# Designing a minibinder for a Riemerella MazG-domain protein

A phenylalanine sits on a short loop between two helices of the target, with two threonines and a tryptophan nearby. The target is the NTP pyrophosphohydrolase MazG putative catalytic core domain-containing protein from Riemerella, and the sequence shown may be one domain of it.

Target sequence: MDYLKKIDGIVEILSANNRNVEAERIQDLRQAAFTATELLWSVGYELSRMVKTPVIKNMIGNEVEDLIQYCKRIDLLIDEA

Starting minibinder, 66 residues: QSLEEIIEAIYREALRRLAEEGARPSPAGFARERELITELARRNGVSVEDVFEFGLSNPDADKFPQ

Structure prediction before any mutation:
């Protein structure tokens, strides 16, 4: 899986559904990270929080699950409360 | 020794030092990783930007200690 493309797709879905605050938050994390682990950790954490909101889960829940499973395949466990 | 092999060795050493320091995924841990990679890239005469770009494209090289 191309994880960068998956993240960009999530941002596009959020933007298309008028969730601009959420889209900007993820885009900011995407642009700030220097390494793959930092990027996946920070984005994965925030997305896991966002999908606790049912409306957002309905928009991106499948895409976020795909990303979390990708992280597990590369031995990166996203710490979610 | 190819550029890719040098960059992989840079990540391997940086991650080894992070593990030795007890670093975990966190803002402080990622900042420390950036410092280590920058230092090691410079010591090896490799572009810092190339090292980071390689890691973003090859996540398996950047398995932060957990």
């Amino acid at each position: 899986m191309d994880y960068l493309k998956k993240i960009d797709g999530i941002v596009e879905i959020l933007s298309a559904n008028n969730r601009n605050v959420e889209a900007e938050r993820i885009q900011d994390l995407r642009q700030a990270a220097f390494t793959a682990t930092e990027l996946l950790w920070s984005v994965g954490y925030e997305l896991s929080r966002m999908v606790k909101t049912p409306v957002i889960k309905n928009m991106i829940g499948n895409e976020v699950e795909d990303l979390i499973q990708y992280c597990k395949r590369i031995d990166l466990l996203i710490d979610e409360a | 020794q190819s550029l890719e092999e040098i960059i992989e060795a840079i990540y391997r050493e940086a991650l080894r030092r992070l593990a030795e320091e007890g670093a975990r995924p966190s803002p402080a841990g990622f900042a420390r990783e950036r410092e280590l990679i920058t230092e090691l890239a410079r010591r090896n005469g490799v572009s810092v930007e190339d090292v980071f770009e390689f890691g973003l494209s090859n996540p398996d090289a950047d398995k932060f200690p957990q």

All structures and changes in binding here come from computation, not experiment. Each trial makes two swaps in the binder, so neither can usually take sole credit or blame. Swaps carry forward only when they outrank the best design so far.

## The target's Phe34 loop and the binder's tail

Trial 1 makes Pro59Trp and Lys63Val in the binder's C-terminal loop, its tail. The proline rests against target Tyr3 and Ala36, and the lysine forms a salt bridge with target Asp75. Predicted binding is sharply reduced. The variant cannot be placed reliably, but bulk in the proline's place and the missing charge are both plausible causes.

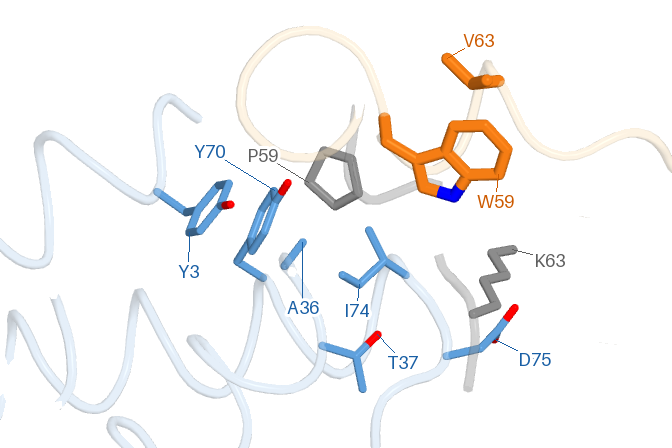
Pro59Trp and Lys63Val laid onto the earlier pose near target Tyr3, Ala36 and Asp75, with old side chains gray, new ones orange and target residues blue. Each close-up shows one of several predicted models, with close polar atoms joined by dashes; the text counts only contacts that most of the models share.

Trial 2 puts Phe52Val and Leu56Met in helix 3. The phenylalanine touches target Phe34 and Thr35; the leucine touches Thr35 and hydrogen-bonds through its backbone to target Tyr3. The pair is predicted to be harmless, but no better. Valine keeps only Phe34, while methionine adds target Ala33, Ala36 and Leu39, so one swap may offset the other.

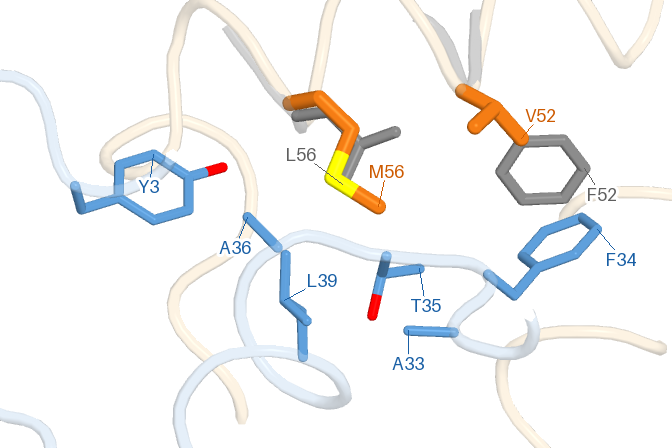
Leu56Met and Phe52Val beside target Tyr3, Phe34, Thr35 and Leu39.

In helix 2, trial 3 makes Phe30Leu and Arg34Ala. The binder's ring lies against target Thr37, Glu38 and Trp41, and its arginine against target Phe34. The variant ranks far lower, with no dependable pose. Shrinking both side chains probably removes too much cover from the target's aromatic rings.

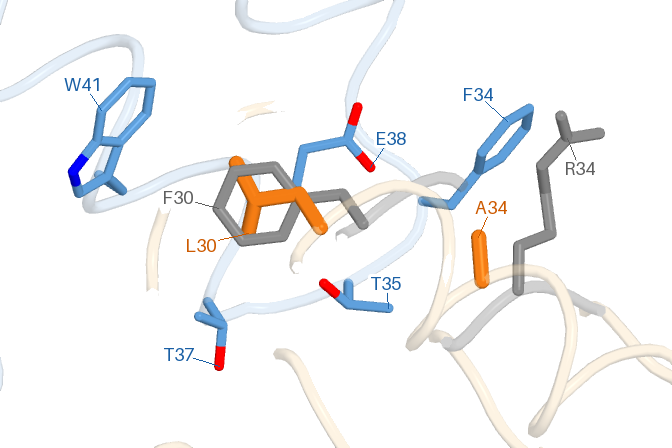
Phe30Leu and Arg34Ala with target Phe34, Thr37, Glu38 and Trp41.

Trial 4 returns to the tail with Asp60Ile and Gln66Val. The aspartate grazes target Ile74, and the glutamine grazes target Asp75, Leu76 and Leu77. Computed binding goes down. In a shifted pose, isoleucine meets target Ala36 and its backbone bonds to target Tyr3 and Tyr70, while valine finds no lasting partner. Binder Pro59 loses Ala36, suggesting that the new contacts cost an existing fit.

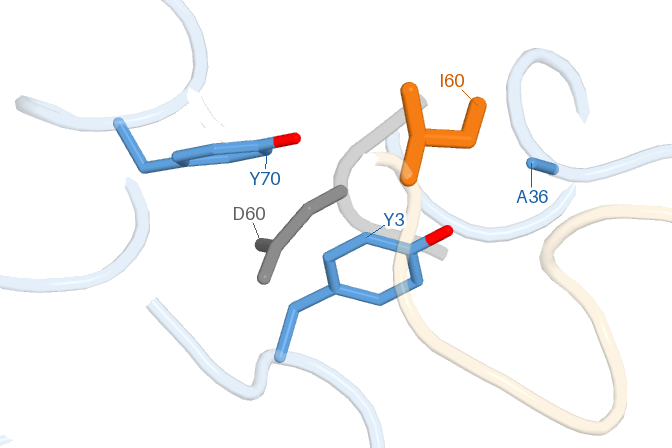
Asp60Ile near target Tyr3, Ala36 and Tyr70, with the old binder laid onto the new pose.

Trial 5 tries Phe52Met and Leu56Gly, replacing side chains that together cover target Phe34 and Thr35. This is expected to hurt. Methionine keeps Phe34 and glycine keeps the backbone bond to target Tyr3, but neither touches Thr35. Binder Pro25 also leaves target Trp41. New contacts from binder Tyr11 and Gly55 apparently cannot repay the lost packing.

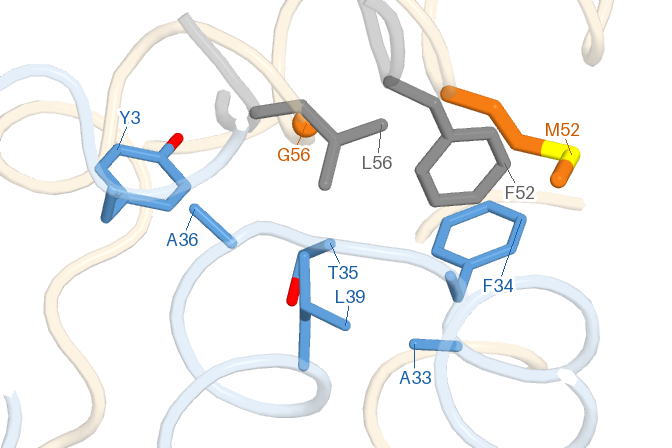
Leu56Gly and Phe52Met beside target Tyr3, Phe34 and Thr35.

Trial 6 combines Phe52Trp, over target Phe34 and Thr35, with Asp62Thr. The tail's aspartate hydrogen-bonds to target Thr35 and Thr37 and to the backbone of Ala36 and Thr37. The design ranks lower. Tryptophan keeps the old ring's partners, but threonine only brushes Thr37, and binder Pro25 loses target Trp41. The lost hydrogen bonds may outweigh those that neighboring tail residues gain.

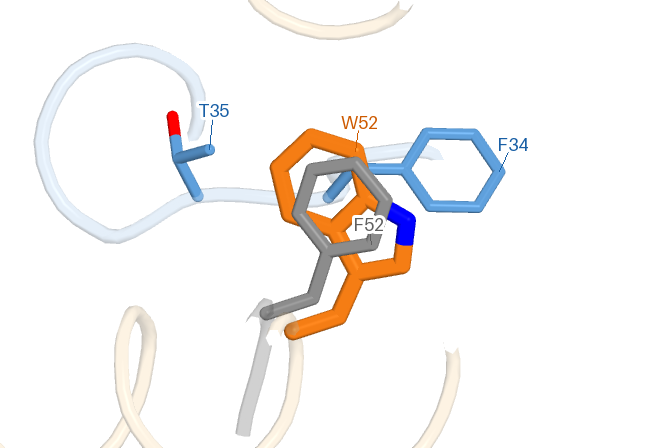
Phe52Trp with target Phe34 and Thr35.

Trial 7 makes Pro59Gly and Lys63Arg, where proline meets target Tyr3 and Ala36 and lysine pairs with target Asp75. Computed binding drops steeply, and no trustworthy pose emerges. Since arginine keeps the positive charge, suspicion falls on exchanging rigid proline for flexible glycine.

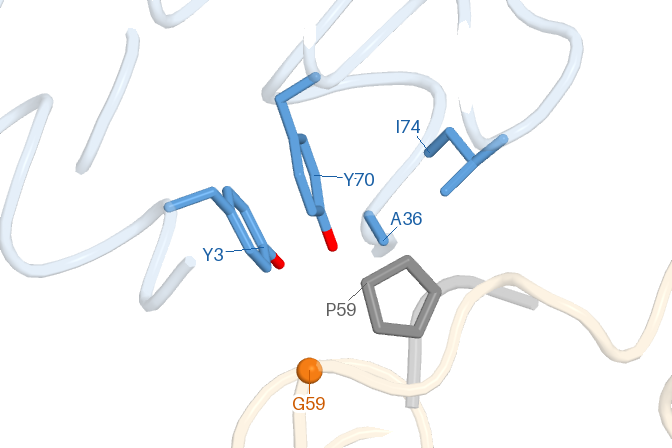
Pro59Gly laid onto the earlier pose near target Tyr3, Ala36, Tyr70 and Ile74.

## Around target Trp41, Thr35 and Thr37

Trial 8 pairs Pro25Gln, at a loop residue touching target Trp41, with Asp62Thr, at the aspartate bonded to target Thr35, Ala36 and Thr37. Predicted binding is improved, and this becomes the best design so far. Glutamine keeps Trp41 and hydrogen-bonds to the backbone of target Leu77. Threonine now packs against Thr35 and bonds to Thr37 through side chain and backbone.

Binder Tyr11, Gly55 and Lys63 gain contacts along the same stretch, although the salt bridge to target Asp75 and binder Phe64's packing are lost. The contrast with trial 6 suggests that threonine's fit depends on its partner swap.

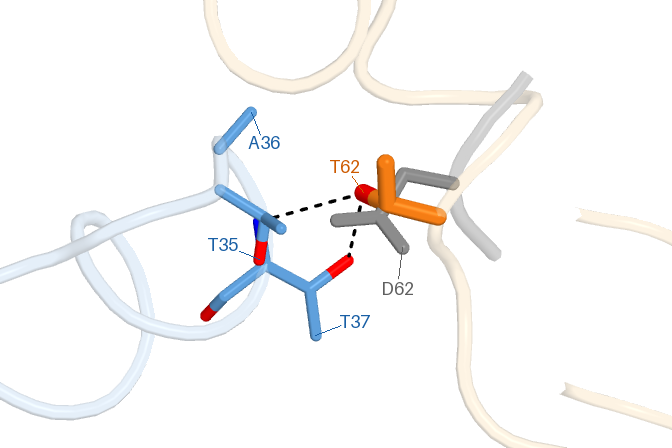
Asp62Thr with target Thr35, Ala36 and Thr37.

Trial 9 introduces Glu33Asp and Leu56Gln. The helix 2 glutamate now only skims target Thr35, while the leucine covers target Phe34 and Thr35. The pair is predicted to be harmful. The pose shifts, with aspartate bonding to Thr35 and glutamine to the backbone of target Ala33 and Phe34. Binder positions 56 and 59 both lose target Tyr3, perhaps because the polar glutamine draws helix 3 out of place.

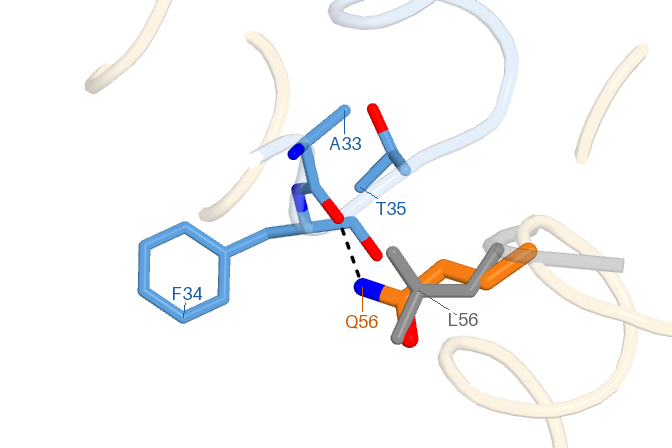
Leu56Gln near target Ala33, Phe34 and Thr35, with the old binder laid onto the new pose.

Trial 10 makes Glu33Asn, at the edge of target Thr35, and Pro59Tyr, where proline touches target Tyr3, Ala36 and Ile74. Predicted binding is essentially unchanged. Asparagine bonds to Thr35 and touches target Thr37, while tyrosine has no stable partner. The binder sits differently, so this does not show that proline is dispensable in the earlier pose.

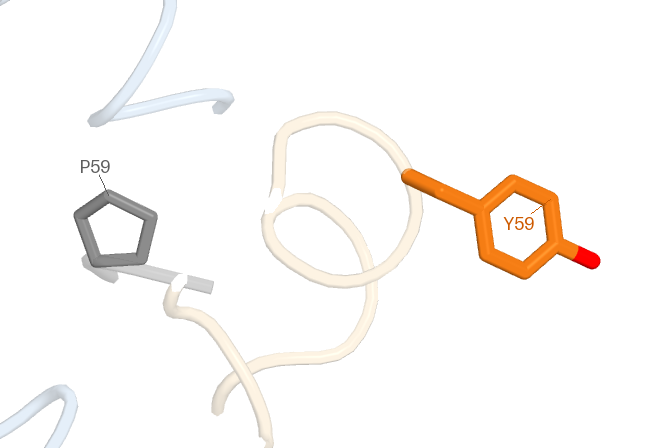
Pro59Tyr with the old binder laid onto the new pose and no target residue close enough to draw.

Trial 11 joins Leu56Phe to the reversal Thr62Asp. The leucine lies on target Phe34 and Thr35, and the threonine holds target Thr35 and Thr37. The result ranks much lower. Phenylalanine adds target Ala36 and Leu39, aspartate regains its bonds, and the salt bridge to target Asp75 returns. However, binder Tyr11, Gly55 and Lys63 lose their trial 8 gains, so the bigger ring may prevent a close backbone approach.

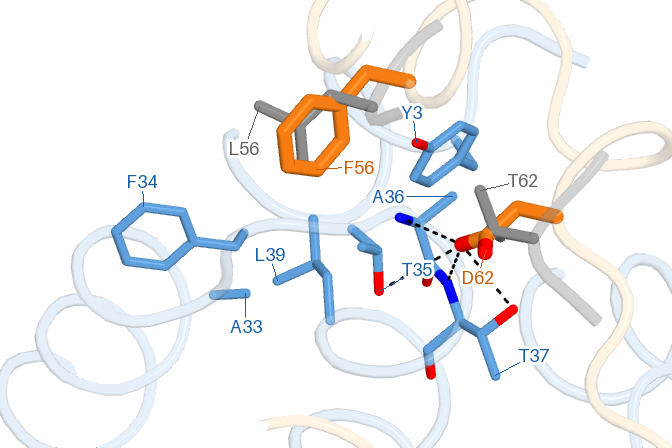
Leu56Phe and Thr62Asp beside target Phe34, Thr35, Ala36, Thr37 and Leu39.

Trial 12 makes Glu8Leu, at a helix 1 position with no lasting target contact, and Glu33Gln, at the residue skimming target Thr35. Computed binding goes up, and both swaps are kept. Neither gains a contact, and binder Tyr11 loses Thr35, so the contacts do not explain the improvement.

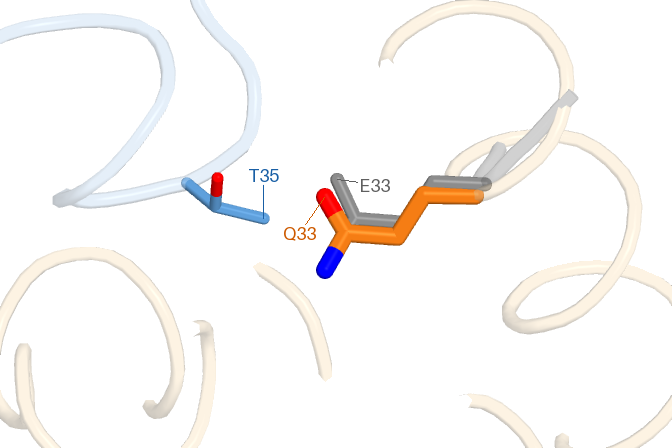
Glu33Gln beside target Thr35.

## The target's backbone and aromatic side chains

Trial 13 changes helix 3 with Val51Ala and Phe52Arg. The valine has no steady partner on the target; the phenylalanine lies against target Phe34 and Thr35. The variant ranks higher and becomes the best design so far. Alanine stays out of contact, while arginine keeps Phe34 and hydrogen-bonds to the backbone of target Gln31 and Ala33.

Binder Ile37 and Val48 also close onto that ring, though binder Arg34 loses a salt bridge to target Glu38. Arginine plausibly suits position 52 because its long stem can pack while its tip reaches carbonyl oxygens at the end of a target helix.

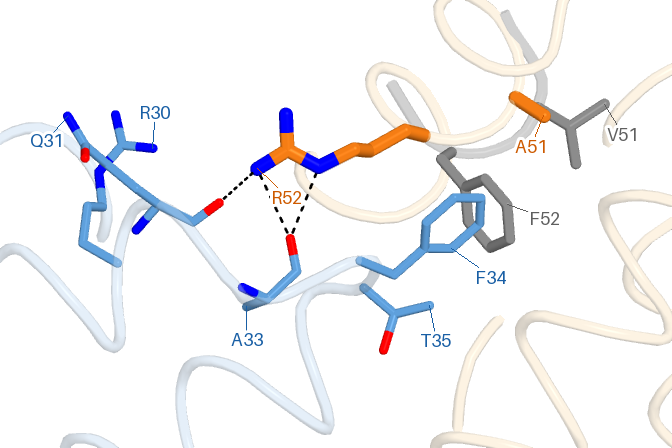
Phe52Arg and Val51Ala with target Gln31, Ala33 and Phe34.

Trial 14 tries Tyr11Asn and Gln25Met. In this design the helix 1 tyrosine touches target Thr35, and the glutamine touches target Trp41 and bonds to the backbone of Leu77. Predicted binding is reduced. Asparagine loses contact, and methionine spreads over target Thr37, Trp41, Leu76 and Leu77 without the hydrogen bond. Binder Thr62 also loses a bond to Thr37's backbone, so broader packing seems a poor trade.

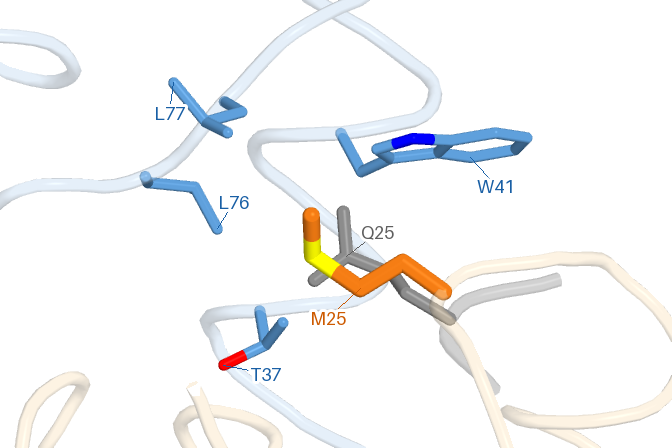
Gln25Met among target Thr37, Trp41, Leu76 and Leu77.

Trial 15 makes Pro27His and Leu56Asn. The helix 2 proline meets target Trp41, and the leucine covers target Ala33, Phe34 and Thr35. These swaps are expected to hurt badly. Histidine still meets Trp41, but asparagine retains only the backbone bond to target Tyr3, and binder Pro59 loses target Ile74. Lost nonpolar packing is the likeliest cause.

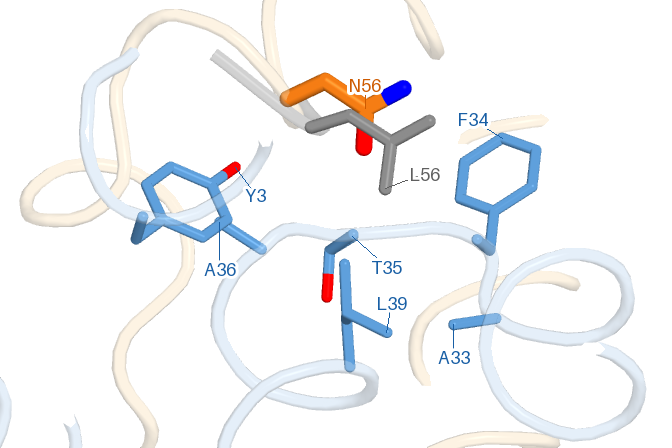
Leu56Asn near target Tyr3, Ala33, Phe34 and Thr35.

In trial 16, the swaps are Ser26Gln and Arg34Trp. The loop serine grazes target Trp41; the arginine touches target Phe34 and bonds to the backbone of target Ala32. Computed binding holds about level. Glutamine still grazes Trp41, and tryptophan covers target Phe34 and Thr35. That packing may balance the lost hydrogen bond and the departure of binder Ile37 and Val48 from Phe34.

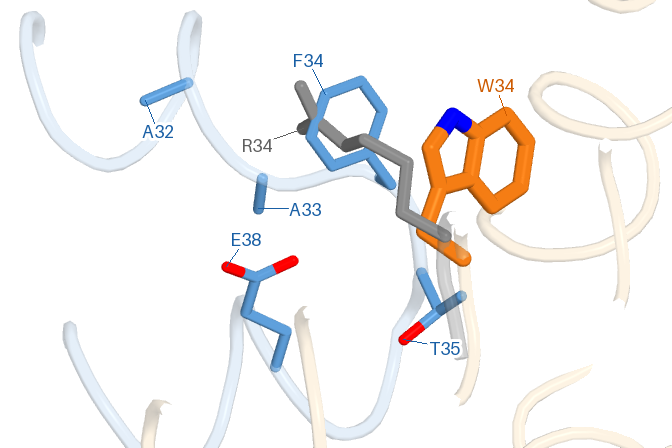
Arg34Trp with target Ala32, Phe34 and Thr35.

## Beside target Thr35 and Tyr3

Trial 17 makes Gln33Glu and, in helix 3, Ser57Lys. The old residues lightly touch target Thr35 and Tyr3, respectively. The variant ranks about the same. Glutamate keeps its light touch, and lysine makes no lasting contact. Tolerance of the restored charge hints that trial 12's gain may owe something to Glu8Leu, though no variant isolates it.

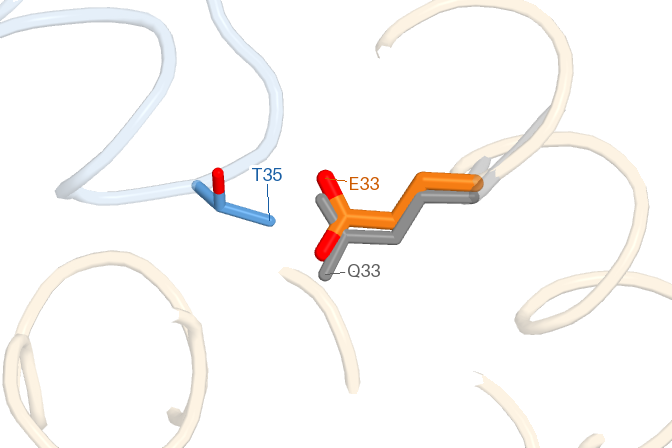
Gln33Glu beside target Thr35.

Trial 18 combines Gln33Leu, on the fringe of target Thr35, with Pro59Gly, where proline nestles against target Tyr3, Ala36 and Ile74. Predicted binding is greatly reduced. Leucine only brushes Thr35, and glycine trades the proline's packing for a backbone bond to Tyr3. As in trial 7, a looser, less well packed tail is a reasonable explanation.

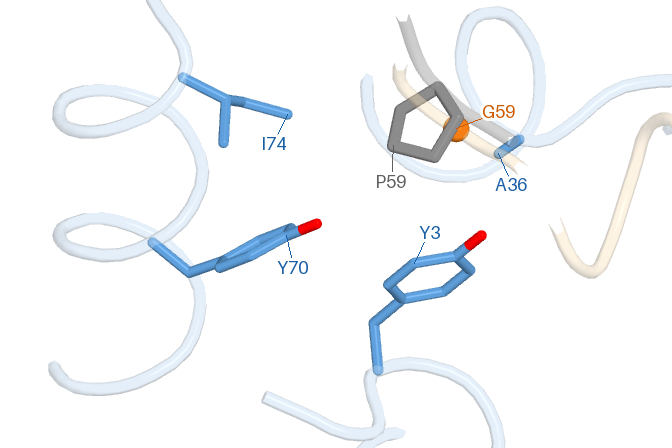
Pro59Gly with target Tyr3, Ala36, Tyr70 and Ile74.

## The whole interface

The best design overall comes from trial 13. It carries Glu8Leu, Pro25Gln, Glu33Gln, Val51Ala, Phe52Arg and Asp62Thr, ranks far higher than the start, and has a confidently predicted interface.

Final sequence: QSLEEIILAIYREALRRLAEEGARQSPAGFARQRELITELARRNGVSVEDAREFGLSNPDATKFPQ

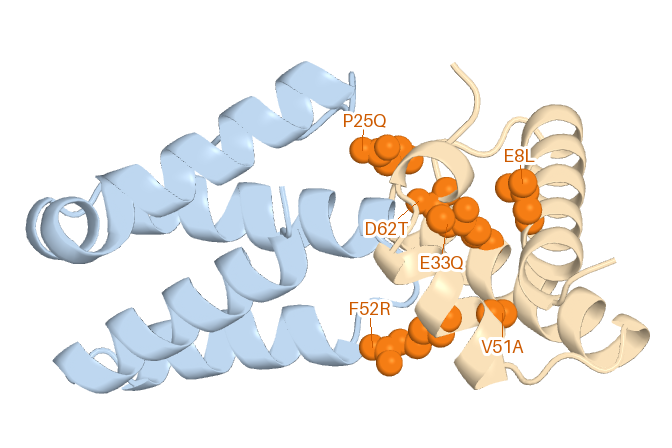
The final complex, with the target pale blue, the binder pale orange and side chains that differ from the start as orange spheres.

The predictions favor a binder that surrounds target Phe34 and Thr35 while hydrogen-bonding to the nearby backbone. Binder Arg52 and Arg34 do both jobs, although tryptophan is tolerated at 34. Binder Tyr11, Ile37 and Val48 add packing, and Gly55 bonds backbone to backbone with target Ala36. Position 56 does best with a flexible nonpolar side chain, leucine or methionine.

At target Trp41, the favored arrangement has an aromatic ring at binder position 30, proline at 27 and a glutamine at 25 that also reaches the backbone of target Leu77. In the tail, it has Pro59 against target Tyr3, Ala36 and Ile74, and Thr62, in combination with Gln25, bonded to target Thr37.

With the caution that every swap comes paired, the predictions argue against glycine, polar amides or phenylalanine at binder position 56, glycine or tryptophan at 59, and shrinking 30 and 34 together. They also disfavor extra packing gained at the cost of hydrogen bonds to the target's backbone.